Scientist: The starting design is an antibody Fv against a DUF2188 domain-containing protein. How does it sit?

Target: MSESTVRCWLVKREFGDRNIVTIVYATPDGTQYQRRERSSTALQTGSPVTAAADIPESDLEAVSDDEIRERYATEATRTANQYDPDEPI

Starting Fv: VH: EVKLEESGGGLVQPGGSMKLSCAASGFTFKNHIMNWVRQSPEKGLEWVAEITNGMLGLAIYYAESVKERFTILRDDSKSSVYLQMNSLRAEDTGIYYCSRLKAVTSKGNSLLLDVWGAGTTVTVSS VL: DIQMTQSPTSLSASVGETVTITCRTSENKYLWVTWYQQKQGKSPQVLVYNAKYLLDGVPSRFSGSGSGTQYSLKINSLQPEDFGTYYCQHYHKNRMTFGGGTKLEIK

Predicted starting complex, target first:
């Protein structure tokens, strides 16, 4: 059986040291997330970063900090307000 | 206690400049998106500007009526948001509030302004 | 930008009456409409979000409805503390627009 997926929205894209980019997708209520770390080169040559991603439930982690949950909920809700799910950002 | 406190208002002549400040306490300021909203008897509440928290890159949005004259700024080390106002006009007169954007997700998603300061008054008079 | 037209601009009513305030948008699109109450000398407070849901602590005599281009706030059995100014507001693509407000006064 295929695992069910959850529509998650882009909440963070942060350019760090050594050309590493942190990308976070979160559920609309901010309670679950998936963190990705990609090189700048991989982003330029790979699939674009889209507004949403459908993520298997087993790949999501719980957000334990109340302030981070609120922050992710805000950003996920903003991203969903602004973009179609498959729109490149 | 979550609190926003505006300051810096006063009387200014048309064409003049003024900088408003808003000090936040009781929450982790750097994680939040902040807005300025003004109020006048003629127009009621009017959104002015928004500055994001930088998670998706720092972004700034302005109402058309203030674009290129006003600049919103934040200083996370001081838990503060500012509004630099230049080339002031009589129609800029009003009470200026800073406010915090919040997502509400319990029964349906929405974005709203959940915390407002008491406001600071700007009077542009010739 | 999406325009919001709020009516009536002012309204006189007695304690115990039921009143309805309306807000119309310039576009027929789903909007996250919020209703705010502002009492004299105070800053606005949220009553209703996403057109129809009451924020926690808001009395059940308030109700919101609407979709598309028309939204309403209904206040059943007005109480003395309900007098003040009411605003509708939407948030869309990082922009907010408020209605012009409705001043609710005691008759």
């Amino acid at each position: 059986m295929s695992e069910s997926t959850v529509r998650c929205w882009l909440v963070k894209r942060e350019f760090g040291d050594r050309n590493i980019v942190t990308i976070v997708y979160a559920t609309p209520d901010g309670t679950q997330y998936q963190r990705r770390e990609r090189s700048s080169t991989a982003l330029q040559t790979g699939s674009p970063v889209t507004a949403a991603a459908d993520i298997p439930e087993s790949d999501l982690e719980a957000v334990s900090d109340d302030e981070i949950r609120e922050r992710y909920a805000t950003e996920a809700t903003r991203t969903a307000n602004q973009y179609d799910p498959d729109e490149p950002i | 206690e979550v609190k926003l406190e505006e300051s810096g208002g006063g009387l200014v002549q048309p064409g003049g400049s003024m900088k408003l400040s808003c000090a936040a306490s009781g929450f982790t300021f750097k994680n939040h998106i902040m807005n300025w909203v003004r109020q006048s008897p003629e127009k009621g509440l009017e959104w002015v500007a928004e500055i994001t928290n930088g998670m998706l890159g720092l972004a700034i949005y302005y109402a058309e009526s203030v674009k290129e004259r006003f600049t919103i700024l934040r200083d996370d080390s001081k838990s503060s948001v500012y509004l630099q106002m230049n080339s002031l006009r009589a129609e800029d007169t009003g009470i200026y509030y800073c406010s915090r954007l919040k997502a509400v997700t319990s029964k349906g998603n929405s974005l709203l302004l959940d915390v407002w300061g008491a406001g600071t008054t700007v009077t542009v008079s010739s | 930008d999406i325009q919001m037209t709020q009516s009536p601009t002012s309204l006189s009513a007695s304690v115990g009456e039921t009143v309805t305030i309306t807000c119309r948008t310039s576009e027929n699109k789903y909007l996250w409409v919020t209703w705010y109450q502002q009492k004299q000398g105070k800053s606005p407070q949220v009553l209703v979000y996403n057109a129809k849901y009451l924020l926690d602590g808001v009395p059940s005599r308030f109700s919101g409805s609407g979709s598309g281009t028309q939204y309403s706030l209904k206040i059943n059995s007005l109480q003395p503390e309900d007098f003040g100014t009411y605003y509708c507001q939407h948030y869309h693509k990082n922009r907010m627009t408020f209605g012009g407000g409705t001043k609710l006064e005691i008759k």

Colleague: Every structure and binding outcome here is predicted, not measured. Numbering is sequential along each chain; binder residues carry VH or VL, and unprefixed ones are the target's.

The Fv lies along a helical stretch from E67 to Q82. VH T28 and VH N31 hydrogen-bond to E67 and R71 respectively. CDR-H3 covers the middle, where VH K102 pairs with E70 and VH A103 rests against A73 and T74, while VL holds the end around N81. In CDR-H2, VH M55 and VH L56 reach the strand from L10 to R13.

Scientist: What does VH F27→Y + VH G57→A do?

Colleague: This mutant is level with the start in silico and is not kept. Neither position keeps in touch with the target before or after, so the added hydroxyl and methyl have no evident partner.

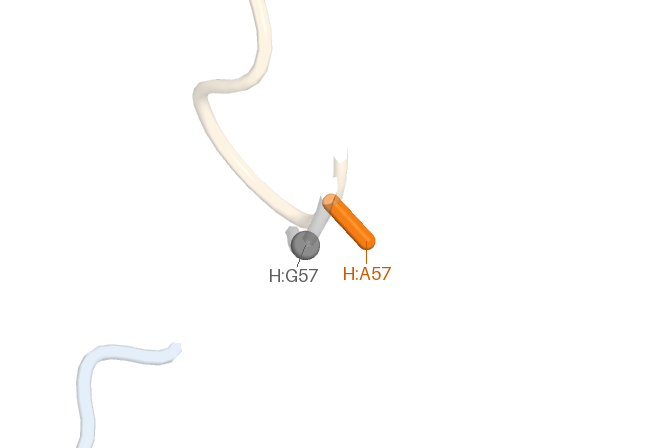
VH G57→A, with no target residue near enough to draw; close-ups show old side chains in gray, new ones in orange and target residues in blue. Here and below, any dashes link polar atoms that lie close in one sampled model; the text counts only contacts that most of the models share.

Scientist: And VH S110→N + VL K93→T?

Colleague: It underperforms the start in silico. VH 110 only grazes T77 either way, and VL 93 keeps its backbone hydrogen bond to N81. VH E50 even gains a salt bridge to R78, so the contacts don't explain the decline.

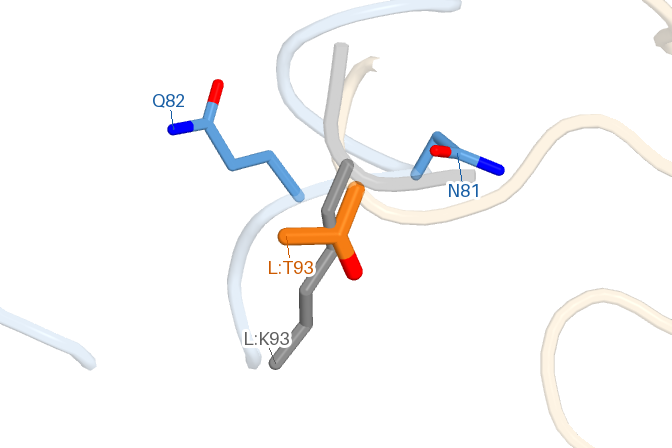
VL K93→T beside target N81 and Q82.

Scientist: What about VH A103→V?

Colleague: Valine outperforms alanine in silico, making this the best design so far. It meets the same A73 and T74, and its extra methyl groups plausibly fill that small patch more snugly. Elsewhere, VH N31 gains a hydrogen bond to E67 and VH N53 loses one to E75.

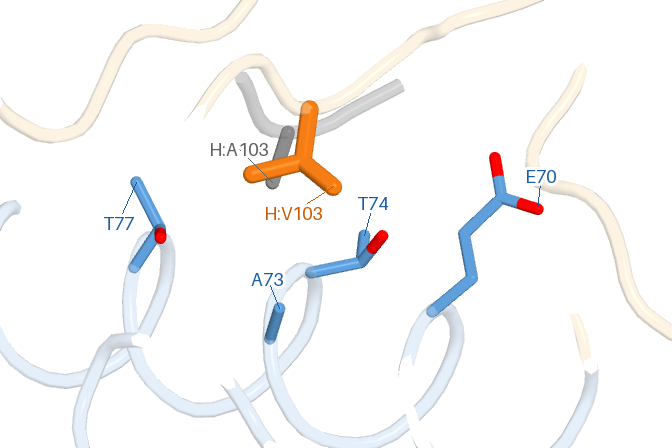
VH A103→V with target E70, A73, T74 and T77.

Scientist: With that valine in place, how does VH N31→D + VL W32→Y fare?

Colleague: It underperforms badly in silico. VH N31 bonds to both E67 and R71, and VL W32 lies against T77 and N81, but the mutant has no reliably predicted binding arrangement. Aspartate might repel E67, though the blame can't be assigned to either substitution.

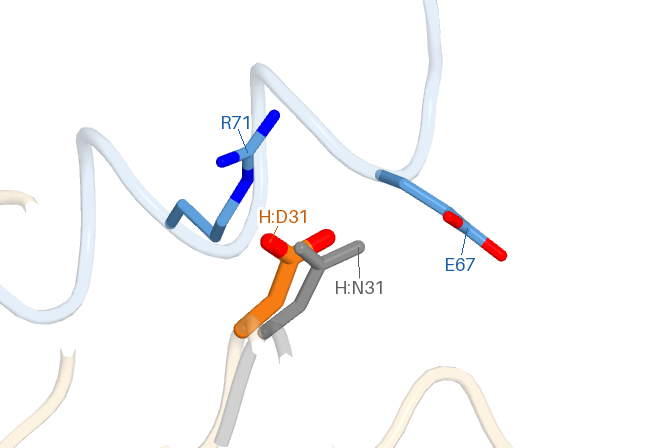
VH N31→D near target E67 and R71, with the mutant laid onto the earlier pose.

Scientist: What happens with VL N94→S?

Colleague: In silico it ties with the best design so far, so asparagine stays. The shorter serine keeps the hydrogen bond to R78 but drops the one to Q82, which VL K93 now touches. That bond appears dispensable.

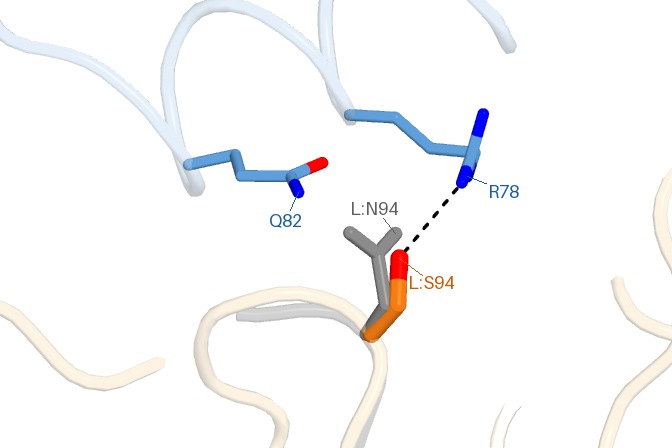
VL N94→S with target R78 and Q82.

Scientist: And VH N109→M, in CDR-H3?

Colleague: Methionine underperforms in silico. Asparagine hydrogen-bonds to T77 and the backbone of P28; methionine touches both and reaches A80, but makes neither bond. Among other rearrangements, VH K102 loses its salt bridge to E70. I infer that added nonpolar contact can't replace the amide.

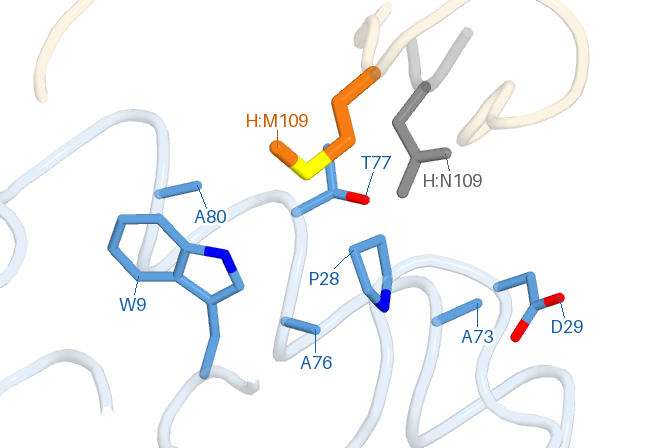
VH N109→M among target residues including P28, T77 and A80.

Scientist: How about VH I33→Y + VH S110→L?

Colleague: In silico, the pair underperforms the best design so far. Isoleucine simply leans on R78, whereas tyrosine hydrogen-bonds to E75 and R78 and touches T74. VH 110 still only skims T77, and VL Y91 loses contact with N81. A richer set of contacts need not mean better predicted binding.

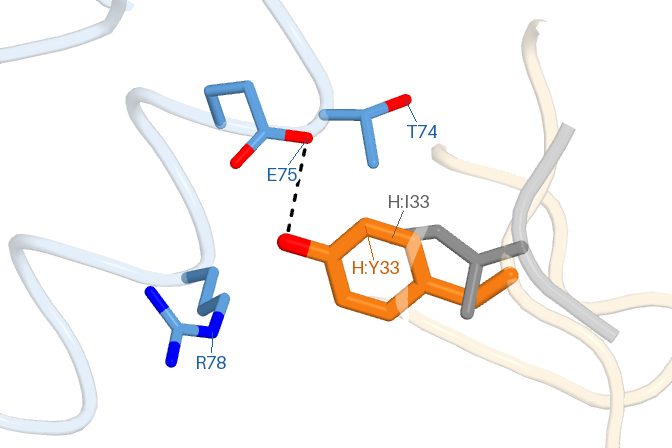
VH I33→Y with target T74, E75 and R78.

Scientist: What comes of VH T28→D + VH L56→V?

Colleague: That mutant underperforms in silico. Aspartate replaces a hydrogen bond to E67 with a neighboring negative charge, and VH N31 loses its bond to E67 too. The shorter valine keeps L10 and V11 but no longer reaches K12. Either substitution could be responsible.

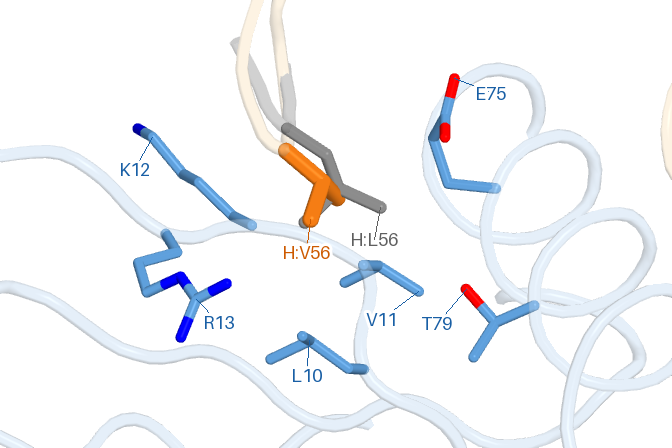
VH L56→V beside the target strand from L10 to R13.

Scientist: And VH N109→I?

Colleague: Isoleucine underperforms asparagine in silico. Like methionine, it sits against P28 and T77 without hydrogen-bonding to either. Both results suggest that this spot between loop and helix needs a polar side chain.

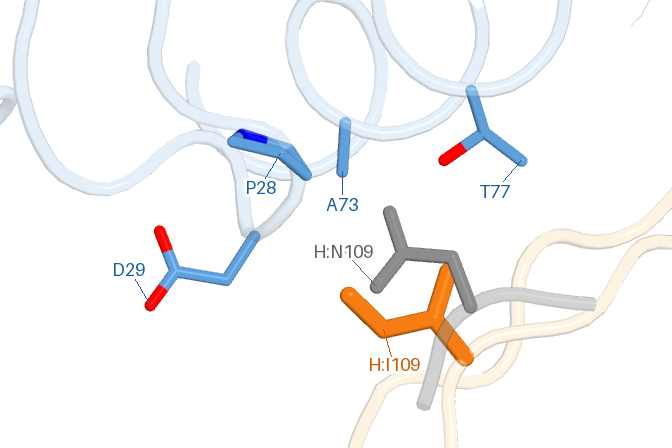
VH N109→I with target P28, D29, A73 and T77.

Scientist: What does VH N31→Q + VH S110→F give?

Colleague: A design that underperforms in silico. Glutamine still touches E67 and R71 but bonds to neither, perhaps because its extra methylene misplaces the amide. Phenylalanine remains at the fringe of T77, and VH T105 loses contact with D29. The two effects can't be separated.

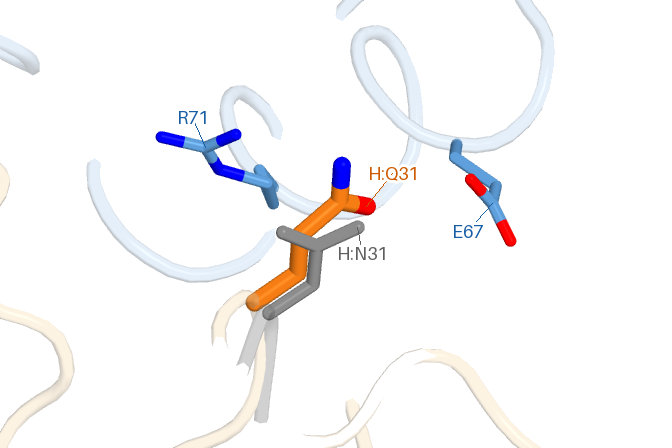
VH N31→Q with target E67 and R71.

Scientist: How does VL K93→Y do by itself?

Colleague: It underperforms by a wide margin in silico. The backbone bond to N81 survives, and tyrosine adds contact with N81 and Q82, so the contacts offer no explanation. Lysine's charge or flexibility may matter, which would also fit the threonine mutant.

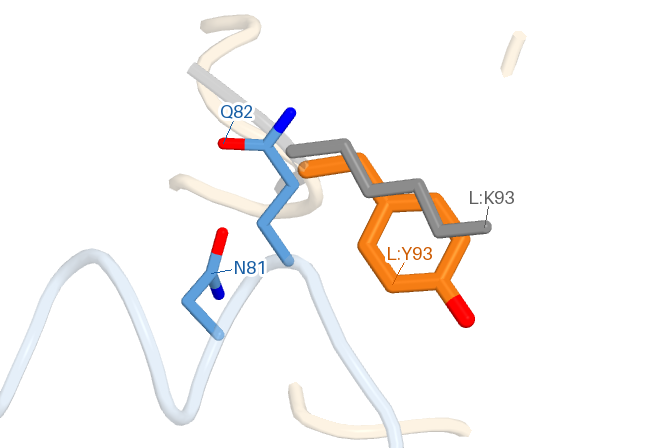
VL K93→Y beside target N81 and Q82.

Scientist: And VH I33→D + VL W32→Y?

Colleague: In silico, this pair heavily underperforms the best design so far. Aspartate forms a salt bridge with R78, and tyrosine hydrogen-bonds to N81 while giving up T77. But the Fv settles differently on the target, and VH T28 and VH N31 both lose their bonds to E67. The local gains may come at the expense of the overall fit.

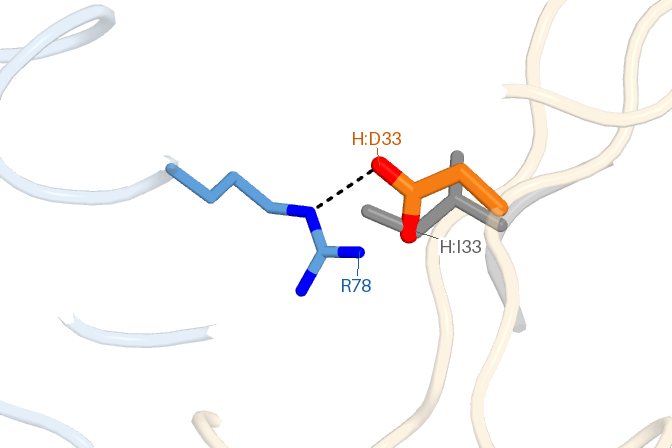
VH I33→D with target R78, the old binder laid onto the new pose.

Scientist: What about VH N31→R?

Colleague: Arginine underperforms severely in silico. It gains a salt bridge to E67 but puts positive charge beside R71, and asparagine's hydrogen bond to R71 is gone. With opposite charges so close, a short neutral amide seems to suit both, consistent with the aspartate and glutamine mutants.

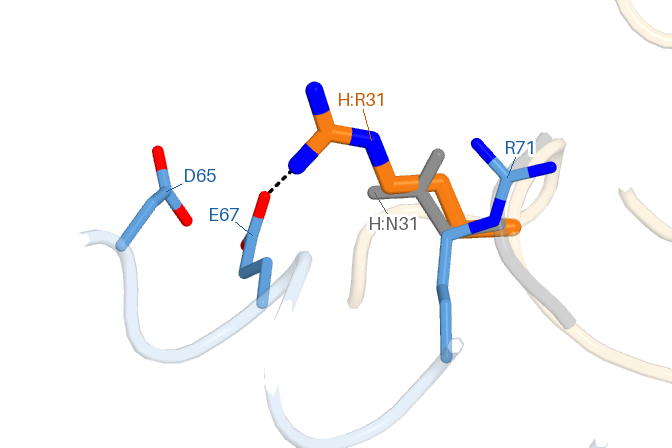
VH N31→R with target D65, E67 and R71.

Scientist: And VH T52→P, in CDR-H2?

Colleague: The mutant greatly underperforms in silico. Both residues merely brush R78, but VL N94 loses its bond to that arginine as CDR-L3 gains bonds to N81 and Q82. Proline restricts the backbone and removes its NH, so it may strain CDR-H2, though the contacts don't show that.

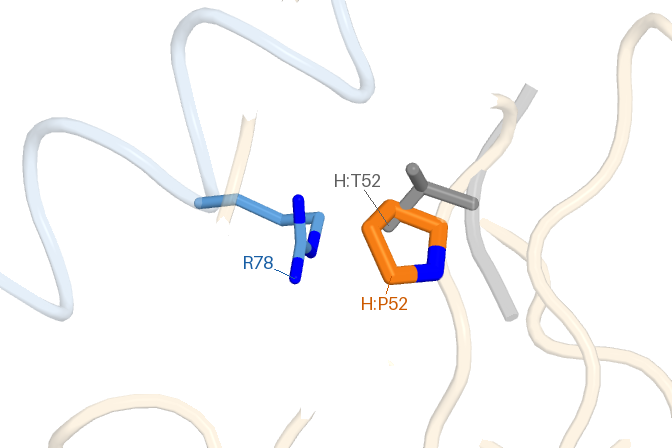
VH T52→P near target R78.

Scientist: What follows from VH K102→N?

Colleague: Asparagine underperforms lysine in silico. Lysine lies along E70 and forms a salt bridge with it, while the shorter, neutral asparagine hardly reaches it. The lost charge pair is the likely cost.

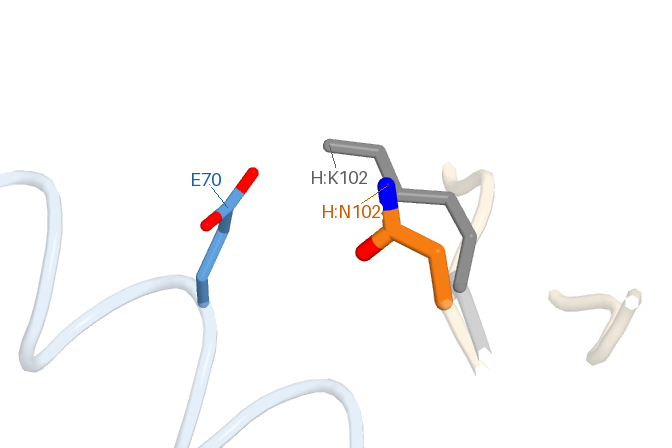
VH K102→N with target E70.

Scientist: How does VL W32→Q + VL V33→I compare?

Colleague: It matches the best design so far in silico and isn't carried forward. Glutamine gives up tryptophan's contacts with T77 and N81, and VL 33 stays off the interface. So tryptophan looks nonessential, and losing its contacts is unlikely to explain the VL W32→Y mutants by itself.

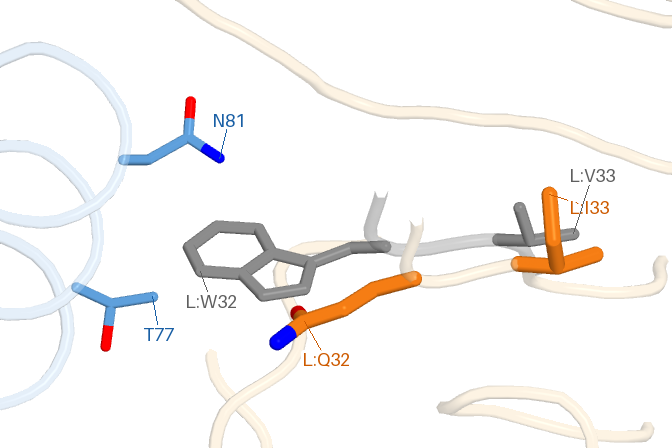
VL W32→Q + VL V33→I near target T77 and N81.

Scientist: And VH N53→T + VH M55→L?

Colleague: Together they outperform the best design so far in silico and take its place. Threonine hydrogen-bonds to R71, which asparagine only grazes. Leucine trades contact with Y72 for K12, while keeping R71, E75 and the backbone-to-backbone bond with R13. The new bond or a better fit between strand and helix could be the reason; neither substitution is tested alone.

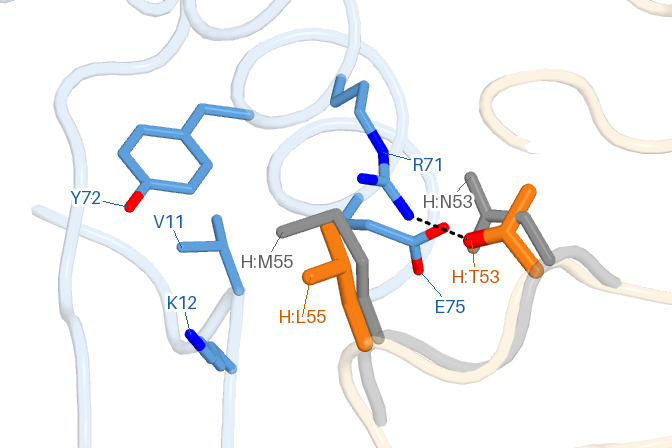
VH N53→T + VH M55→L with target V11, K12, R71, Y72 and E75.

Scientist: On that background, what does VH L56→F do?

Colleague: In silico it underperforms sharply. The ring keeps leucine's contacts from L10 to K12 and extends to R13, but VH L55 loses its backbone bond to R13. The added bulk probably pries the loop out of alignment with the strand.

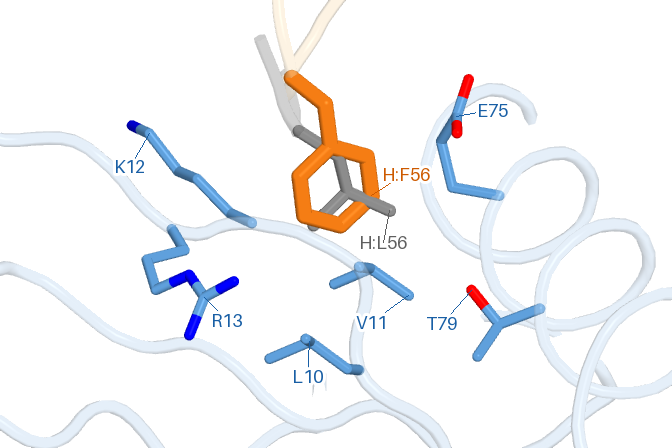
VH L56→F against the target strand from L10 to R13.

Scientist: Which design is best overall?

Colleague: The one carrying VH A103→V + VH N53→T + VH M55→L. It far outperforms the start in silico, with a confidently predicted interface.

Final Fv: VH: EVKLEESGGGLVQPGGSMKLSCAASGFTFKNHIMNWVRQSPEKGLEWVAEITTGLLGLAIYYAESVKERFTILRDDSKSSVYLQMNSLRAEDTGIYYCSRLKVVTSKGNSLLLDVWGAGTTVTVSS VL: DIQMTQSPTSLSASVGETVTITCRTSENKYLWVTWYQQKQGKSPQVLVYNAKYLLDGVPSRFSGSGSGTQYSLKINSLQPEDFGTYYCQHYHKNRMTFGGGTKLEIK

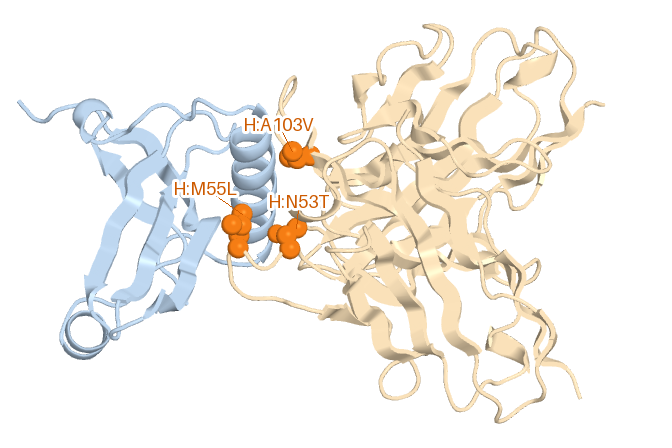
The final complex, with the target in pale blue, the binder in pale orange and side chains that differ from the start as orange spheres.

Scientist: So what does this target want from a binder?

Colleague: Along the helix, the predictions favor short, neutral hydrogen-bonding side chains facing E67 and R71, as at VH T28, VH N31 and VH T53, and a positive VH K102 for E70. They favor a compact hydrophobic VH V103 over A73 and T74, and an amide at VH N109 linking P28 to T77. At the strand, they favor leucines at VH 55 and VH 56, with the backbone bond to R13 intact. Around R78 and N81, they support keeping VH I33 and VL K93, while VL 94 accepts asparagine or serine.

They disfavor a charge at VH 31, nonpolar replacements at VH 109, proline at VH 52, and aromatic rings at VH 56 or VL 93. Overall, they favor modest changes that preserve the existing bonds over larger side chains that merely touch more of the target.